# Reviewing a minibinder against a Chitinophagaceae BT-3987-like N-terminal domain-containing protein

This site asks a binder to deal with aromatic rings, charged side chains and polar backbone groups, spread over strands and loops. Covering such a surface displaces water, and any polar group buried along the way needs a new partner. The target is a BT-3987-like N-terminal domain-containing protein from Chitinophagaceae, and the sequence used may be just one domain of it.

Target sequence: MKHIIKNTLPLLALTLVFTSCLKDHLAMDPAQSNNVIEFANTGANVSPATAIYPRFASDMGSLGTGDSATFNVNLSYSGAEMAPNDITVTLALDTAALRAYNDDLGTDYVAPPESVYKLATTAVIKKGTQVLQLKVAIINNDNFDFNVNYALPLKIAAVSSGVISGNYGLAIYSFAVRNVFDGVYEMTGTLTDNASSAITGNYPVETQLITYSGNSIALWDPVYAKAYGHIIRSGTGNSYYGYFSPVFAFDASGNVTVSNYFGDLAGPSKRSAALNPTGINKITYGADGHVEYFEVSYFMTQSGTTRTSFNEKFTYKRPR

Starting minibinder, 64 residues: MPRPFTLDDLPPFIKERLLYYYIDDDGKVYAYFRNADGELMLAVVDFDEDGDVDKFTFTRVDDD

The two are predicted to dock like this:
């Protein structure tokens, strides 16, 4: 009894003292740790390896007028240690870095107006943790421009303790929003080319209709061109008119109109889109209020003369 | 005589990603470019009766 109690008590007391002292003395000052504070998204960096900055891209999905969606900005105390204390991180936009990114890669990103996003400019990595997910809200309001490639050029401007990463202290966060009409559609119909009987329709085909404005979508060929255009047959070959891709717009009454993605009198053949007013030219919504299909009749004109007549139905299949 | 082909006859999605082009002995224009997914494509340019660029016929090119 006495021997067991004596040996157990001194050993236990010594263990507690050493554990307490070792924890206190071994606590790392964040400024003296190998850890750094950085942007650390788990998604793919879409920049080439030689790019001046990393870019993380968010696909926000379909977003109705006035609705919002979020993506994450991850801040990390990266390394072997957990944060030894709360670390306050101050974020800022760096528009000069966005311009440098665009110059480096030939891109055209623009910082969004403040009214279309919500981002906290300070955040805290809590003691005993490593990663903080900061949510950015994107708002499809009247100031949102669907024709602009938005990106937030975020910089870690200050930290309350620790060292900012040299490589990941700045990151480009691009995002895209889709209107409620955007998606994969089955295209069916008829095509008549007034100049050549060898040109016929390629139907049925799955195609994509890509957000162009808040209420319009542009035809994009996902199979051959991988570009804006209307697939056709030329004899046995897959072909595509140059400088022509229809943009379909929908008004509040469900009427469909058409324009050319490349503009009026586009390219060497001076191509335009014109609505055929004898067509159905209507969108049909399902019981859930989402598009089921639309039917449209339209022309490709060349210098104002009808070249091709289209009578088409686009049936919604799924999101892109 | 057909109009001389120029690079401005190519739509932007071809011209911006063009690798090279050539014109064969029959005057057909072949443009090699990378599509938005980085795939190597051949566009054969077809001309209308007035000699203007009319349409493009696409083929994926195997890289072997």
């Amino acid at each position: 009894m006495k021997h067991i109690i004596k040996n157990t008590l001194p050993l236990l007391a010594l263990t507690l003292v050493f554990t307490s002292c070792l924890k206190d003395h071994l606590a790392m000052d964040p400024a003296q740790s190998n850890n750094v504070i950085e942007f650390a998204n788990t998604g793919a960096n879409v920049s080439p390896a030689t790019a001046i900055y990393p870019r993380f891209a968010s696909d926000m999905g379909s977003l109705g007028t006035g609705d919002s969606a979020t993506f994450n900005v991850n801040l990390s105390y990266s390394g072997a240690e957990m944060a030894p204390n709360d670390i306050t991180v101050t974020l800022a936009l760096d528009t000069a870095a966005l311009r440098a990114y665009n110059d480096d890669l030939g891109t055209d990103y623009v910082a969004p107006p403040e009214s279309v996003y919500k981002l906290a400019t300070t955040a805290v990595i809590k003691k005993g943790t490593q990663v903080l997910q900061l949510k950015v809200a994107i708002i499809n309001n009247d100031n949102f421009d669907f024709n602009v490639n938005y990106a937030l050029p975020l910089k870690i401007a200050a930290v309350s303790s620790g060292v900012i990463s040299g490589n990941y202290g700045l990151a480009i966060y691009s995002f895209a929003v889709r209107n409620v009409f955007d998606g994969v559609y089955e295209m069916t119909g008829t095509l008549t080319d007034n100049a050549s009987s060898a040109i016929t329709g390629n139907y049925p085909v799955e195609t994509q209709l890509i957000t162009y404005s808040g209420n319009s979508i542009a035809l994009w060929d996902p199979v051959y061109a991988k570009a804006y255009g209307h697939i056709i047959r030329s004899g046995t070959g897959n072909s595509y008119y140059g400088y022509f891709s229809p943009v379909f717009a929908f008004d509040a009454s469900g009427n469909v109109t058409v324009s050319n993605y490349f503009g009026d009198l586009a390219g060497p053949s001076k191509r335009s889109a014109a609505l055929n007013p004898t067509g159905i030219n209507k969108i049909t919504y399902g019981a859930d209020g989402h598009v089921e299909y639309f039917e449209v009749s339209y022309f490709m004109t060349q210098s104002g003369t009808t070249r091709t007549s289209f009578n088409e139905k686009f049936t919604y299949k799924r999101p892109r | 005589m057909p109009r001389p082909f120029t690079l401005d006859d190519l739509p932007p999605f071809i011209k911006e990603r063009l690798l090279y082009y050539y014109i064969d002995d029959d005057g057909k224009v072949y443009a090699y470019f990378r599509n938005a997914d980085g795939e190597l494509m051949l566009a054969v340019v077809d001309f209308d009766e007035d000699g203007d660029v009319d349409k493009f016929t696409f083929t994926r090119v195997d890289d072997d």

All structures and binding changes here come from a model's predictions, and none is measured. Mutations are always in the binder, and target residues are identified as such.

## L10V

Predicted binding strength for the L10V mutant seems level with that of the starting design. The model cannot place the binder reliably with either leucine or the smaller valine at this loop position, so there are no contacts to interpret. L10 stays.

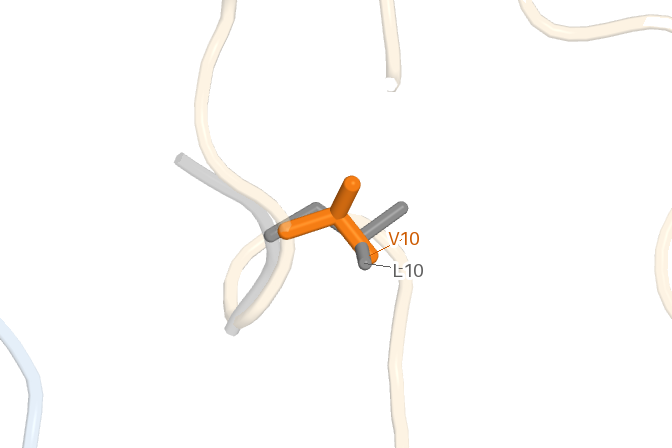
L10V, with no target residue near enough to draw; close-ups show the old side chain in gray, the new one in orange and target residues in blue. Here and below, any dashes link polar atoms that lie close in one sampled model; the text follows the consensus of the predictions, so the two can differ.

## K55I

Against the starting design, K55I likely wins on predicted binding, and by a wide margin. The binder now settles into a defined position, with I55, on its fourth strand, resting against target I199, Y240 and Y241. These largely nonpolar neighbors plausibly suit isoleucine better than a charged lysine, and its branched side chain also favors strand geometry. This mutant becomes the best design so far.

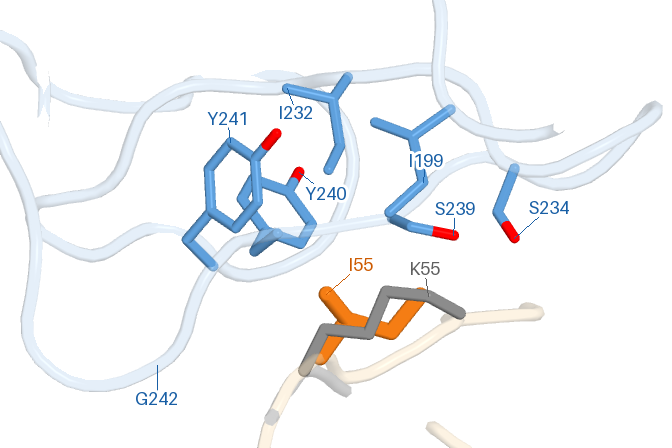
K55I among target residues including I199, I232, Y240 and Y241.

## P11A/D52A/R60K

In the model, P11A/D52A/R60K probably leaves the binder holding the target less tightly than the best design so far. On the fourth strand, R60 hydrogen-bonds to the backbone of target V223 and lies against target Y224, while lysine keeps neither contact. In the binder's loops, A11 loses proline's faint touch on target Y243, and A52 meets target P268 as aspartate does. The missing arginine is a plausible cause, though it is not tested alone. The mutant is set aside.

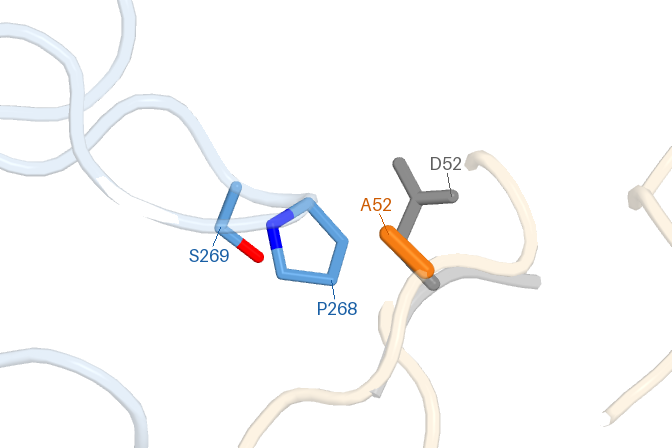
D52A beside target P268 and S269.

## F56Y

Carrying F56Y, the binder is expected to attach about as firmly as the best design so far. Either residue makes a backbone-to-backbone hydrogen bond from the fourth strand to target Y240 and sits against target G242. The added hydroxyl finds no evident partner, which fits the tie. F56 remains.

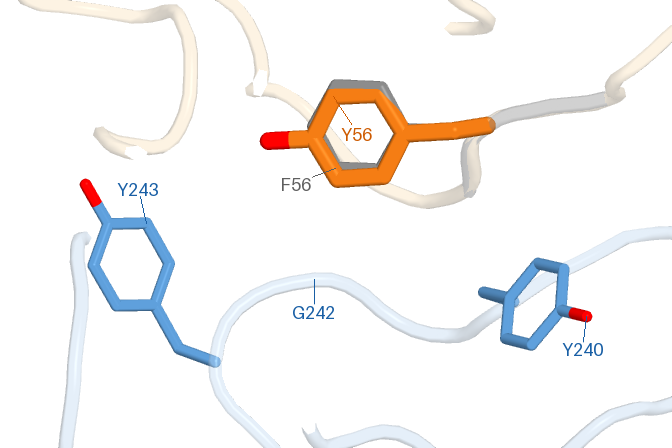
F56Y with target Y240, G242 and Y243.

## P11E/E16D/F56Y

For P11E/E16D/F56Y, predicted affinity goes up relative to the best design so far. Where P11 only grazes target Y243, E11 hydrogen-bonds to target Y240 and the target Y243 backbone, and lies against target G242 and Y243. Binder Y56 keeps its backbone bond and, along with F13, now leans on target Y240, although R60 slips off target Y224. Position 16, in the binder's helix, has no lasting contact either way.

Since F56Y alone ties, glutamate's reach and ability to accept hydrogen bonds offer the likeliest explanation, but the mutations may cooperate. All three are carried forward.

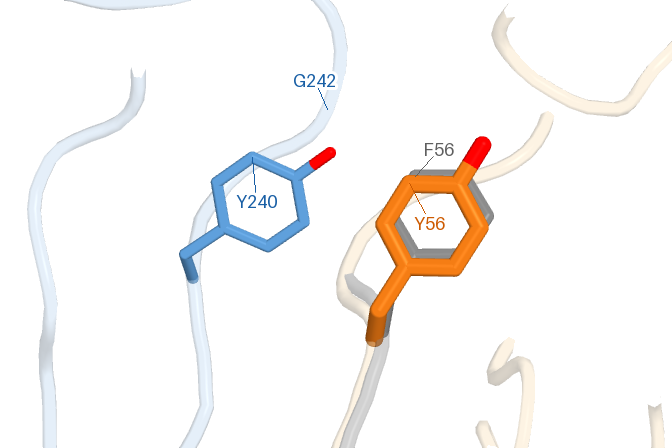
F56Y next to target Y240 and G242.

## K28N/N35D/A36I/V53P

Modelled binding for K28N/N35D/A36I/V53P seems stronger than for the best design so far. On the second strand, D35 trades asparagine's hydrogen bond to the target Y224 backbone for a salt bridge with target K226. In the adjoining loop, I36 covers target W220 and K226, where alanine hardly reaches the lysine. Binder E39 also gains a salt bridge to that lysine, while D37 stops resting on it and R60 brings a like charge close.

In another loop, P53 replaces valine's glancing contacts with packing against target P268 and a backbone hydrogen bond to target S269. Binder I55 loses contact with target Y240, and position 28 stays uninvolved. A better match to both the charge and the hydrocarbon stem of target K226 may contribute, as may a stiffer loop, but their shares are unknown. All four mutations are kept.

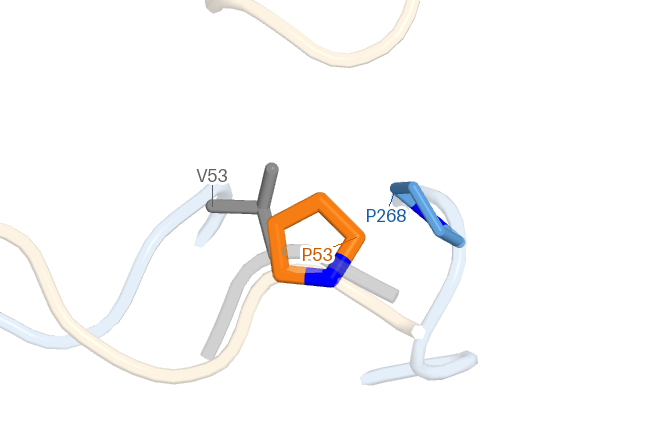
V53P alongside target P268.

## D8S/M41A/F58Q

Against the best design so far, D8S/M41A/F58Q likely loses heavily on predicted binding. Binder M41, on the third strand, rests on target Y224, and F58, on the fourth, lies against target Y224, A225 and Y240 while pairing its backbone with target N238. Of these contacts, only that between Q58 and target A225 survives. Loop position 8 brushes target Y243 as before.

The binder also shifts, so that E11 loses target Y240 and F13 loses target A225. The large nonpolar side chains may therefore help position the rest of the interface. The mutant is dropped.

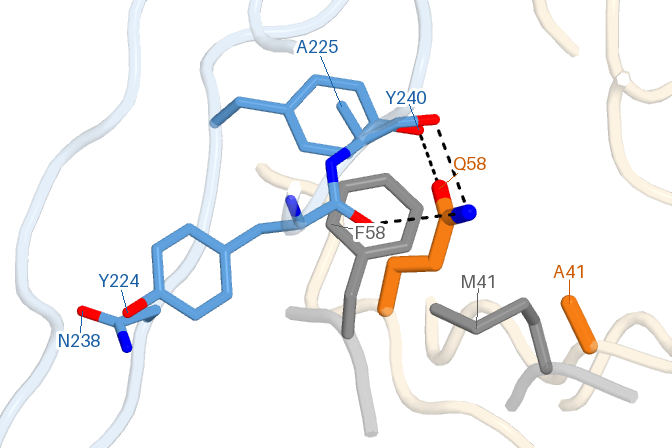
F58Q and M41A with target Y224, A225, N238 and Y240.

## E11Y/F13V/E39D/D54H

The prediction is that E11Y/F13V/E39D/D54H leaves the binder far less tightly bound than the best design so far. It can no longer be placed with any certainty. Beforehand, E11 hydrogen-bonds to target Y240 and Y243, F13 covers target A225, A227 and Y240, E39 pairs with target K226, and D54 forms salt bridges with target R271 and R307. With so much disturbed at once, the loss cannot be assigned to one position. None of the mutations is kept.

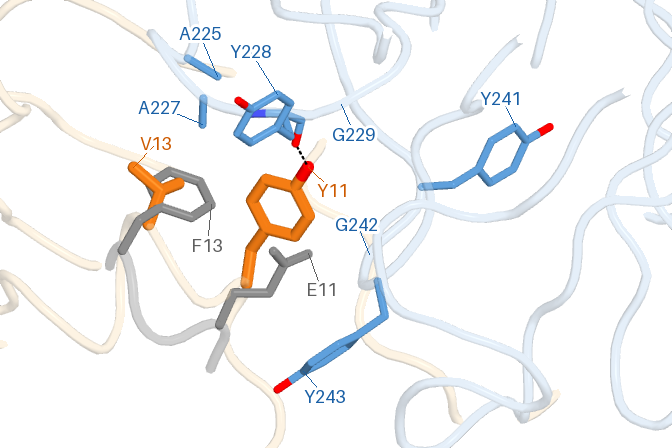
E11Y and F13V amid target residues including A225, A227, G242 and Y243.

## R3K/F13H/D46T/D52A

With R3K/F13H/D46T/D52A, the binder is predicted to attach more firmly than the best design so far. In the helix, H13 stays against target A227, gives up target A225, and replaces packing on target Y240 with a hydrogen bond. A ring with polar nitrogens may suit that tyrosine, though H13 is not tested alone.

Binder K3 loses arginine's marginal contact with target P268, A52 preserves the packing there, and position 46 has no stable contact before or after. All four are carried forward, so D52A now appears in both a losing and a winning combination.

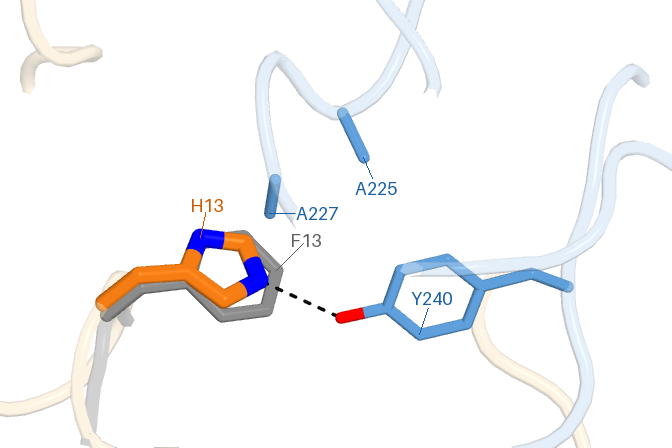
F13H with target A225, A227 and Y240.

## F47L

For F47L, computed affinity is essentially flat against the best design so far. Neither residue at this third-strand position engages the target consistently. Elsewhere, the binder's backbone gains a hydrogen bond from L10 to target Y243 and loses that from P53 to target S269, changes that may offset each other. F47 stays.

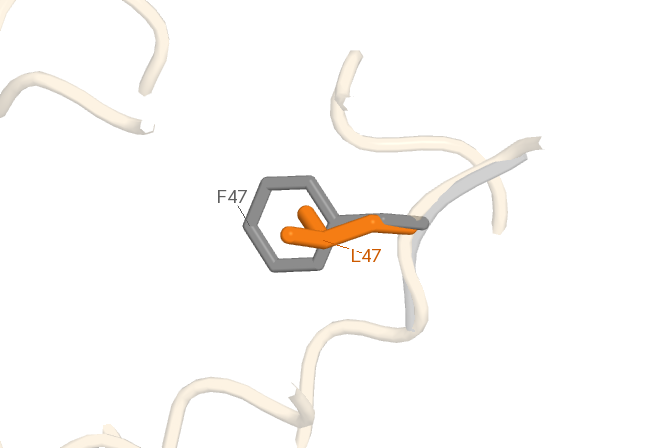
F47L, with no target residue close enough to be shown.

## E39V/M41I/Y56D/F58M

Predicted binding for E39V/M41I/Y56D/F58M seems far weaker than for the best design so far, and no dependable bound arrangement emerges. The mutant removes the acid that pairs E39 with target K226, along with the rings of Y56 and F58, which both lie against target Y240. Binder M41 only skims target Y224 by this stage. Aspartate is also a poor strand former and could unsettle the backbone pairing at position 56, but these effects cannot be separated. The mutant is discarded.

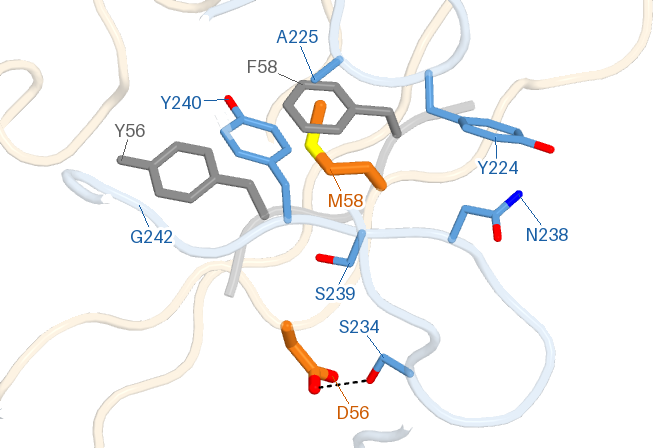
F58M and Y56D near target residues including Y224, A225, N238, Y240 and G242.

## D37R/E39Q/A52S/R60Q

Set against the best design so far, D37R/E39Q/A52S/R60Q likely loses on modelled binding by a large margin. Binder D37 and E39 both form salt bridges with target K226, and neither replacement holds any contact. Q60 removes a like charge near that lysine but forfeits the hydrogen bond to the target V223 backbone. Binder S52 still meets target P268, now joined by D9. Dismantling much of the acidic cluster is a reasonable explanation, with the loss of R60 possibly adding to it. Nothing is carried forward.

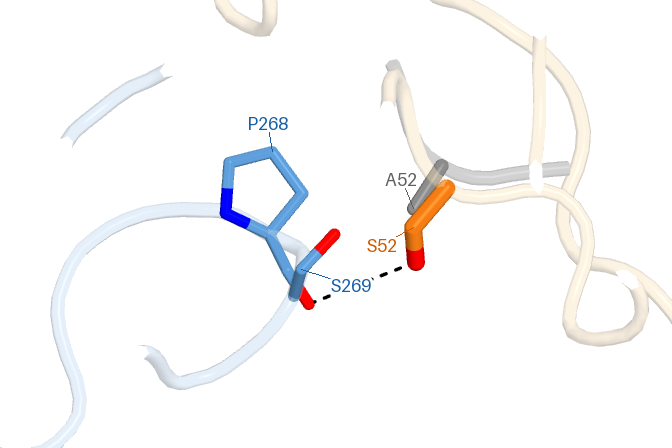
A52S beside target P268 and S269.

## I36P/P53I/D54I/Y56F

By the model's estimate, I36P/P53I/D54I/Y56F probably leaves the binder gripping much less tightly than the best design so far. On the fourth strand, D54 makes salt bridges with target R271 and R307 and backbone hydrogen bonds to target G242 and R271, whereas I54 makes only glancing contacts. Binder P36 loses target W220 and scarcely reaches target K226. Binder I53 keeps its bond to target S269 but leaves target P268, and F56 retains tyrosine's contacts.

Neighboring A52, I55 and T57 also lose packing, and new contacts from binder residues 8 to 10 evidently do not compensate. Removing the arginines' acidic partner is a leading suspect, though unproven. The mutant is dropped.

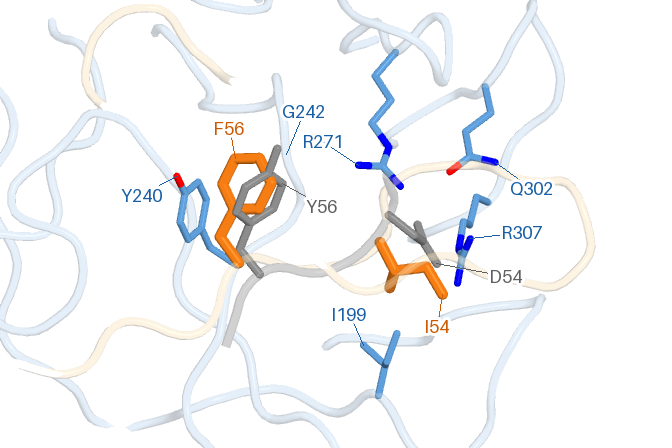
D54I and Y56F with target residues including Y240, G242, R271 and R307.

## E11Y

Carrying E11Y alone, the binder is expected to attach far less firmly than the best design so far. Tyrosine still lies against target G242 and Y243 and hydrogen-bonds to the backbones of target Y241 and Y243. However, it loses glutamate's hydrogen bond and packing with target Y240, and both the H13 hydrogen bond and the Y56 packing on that residue disappear too.

This single mutation suggests that E11 supports a network around target Y240 that a bulky ring cannot sustain. It may also explain part of the loss with E11Y/F13V/E39D/D54H. E11 stays.

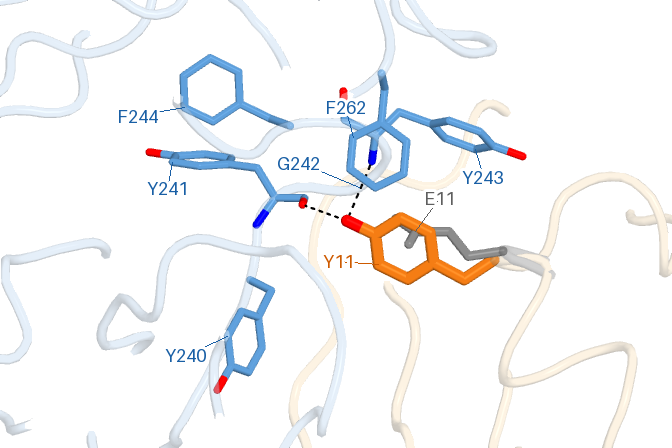
E11Y among target residues including Y240, Y241, G242 and Y243.

## E11Q/I55V/F58L/R60E

For E11Q/I55V/F58L/R60E, predicted affinity falls sharply from the best design so far. Binder Q11 keeps the contacts with target G242 and Y243 but, like tyrosine, loses target Y240. Binder E60 lacks arginine's bond to target V223, and the salt bridge from E39 to target K226 also goes.

The nonpolar changes look milder: V55 keeps target Y241 and exchanges target I199 for I232, while L58 retains phenylalanine's partners. The polar losses echo earlier mutants, although smaller side chains may also pack less well. None of the mutations is kept.

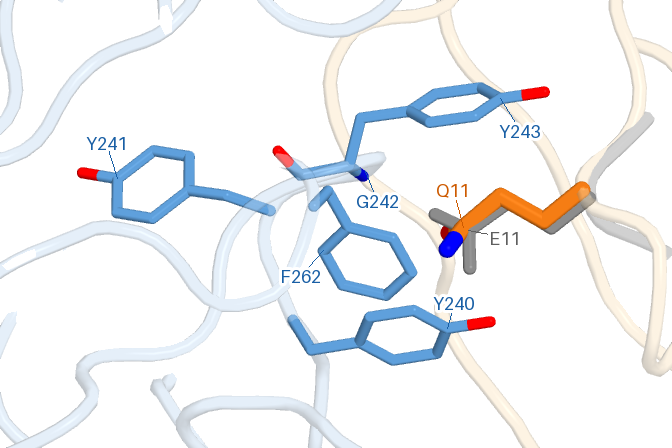
E11Q with target Y240, Y241, G242, Y243 and F262.

## The resulting design

The best design overall is the one reached with R3K/F13H/D46T/D52A, which also inherits K55I, P11E/E16D/F56Y and K28N/N35D/A36I/V53P. It is predicted to bind far better than the start, through a confidently modelled interface.

Final sequence: MPKPFTLDDLEPHIKDRLLYYYIDDDGNVYAYFRDIDGELMLAVVTFDEDGAPDIYTFTRVDDD

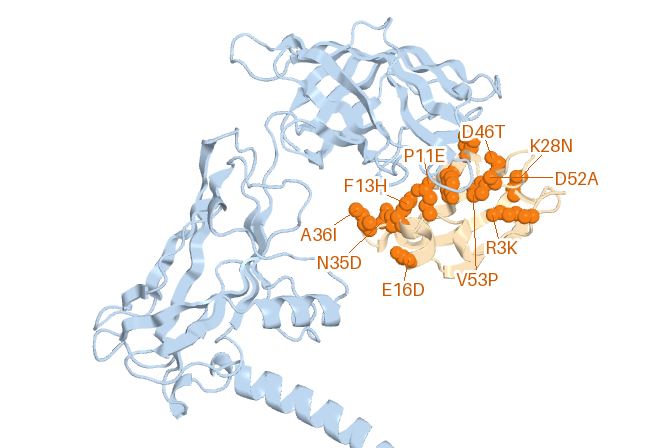
The whole final complex, with the target in pale blue, the binder in pale orange and side chains that differ from the start as orange spheres.

## What this target wants from a binder

The predictions favor a strand that pairs with the target's backbone, here through binder D54, Y56 and F58 opposite target G242, Y240 and N238. Position 55 needs a nonpolar side chain facing target I199 and Y241, and isoleucine there gives the only gain traced to a single mutation. Phenylalanine and tyrosine serve about equally at 56, and a large hydrophobic residue at 58 appears to suit target Y224, A225 and Y240.

Around that strand, the model prefers specific polar partners. Glutamate at 11 is the best supported, sharing target Y240 with histidine at 13. Combined mutations point to aspartate at 54 for target R271 and R307, and to acids at 35, 37 and 39 around target K226. They also support isoleucine at 36 against target W220, proline at 53 against target P268, and arginine at 60 reaching the target V223 backbone.

The predictions argue most directly against lysine at 55 and tyrosine at 11. Less certainly, since these changes occur only in combinations, they discourage replacing the rings at 56 and 58 with smaller polar residues, giving up R60, or removing the acids that face the target's positive charges.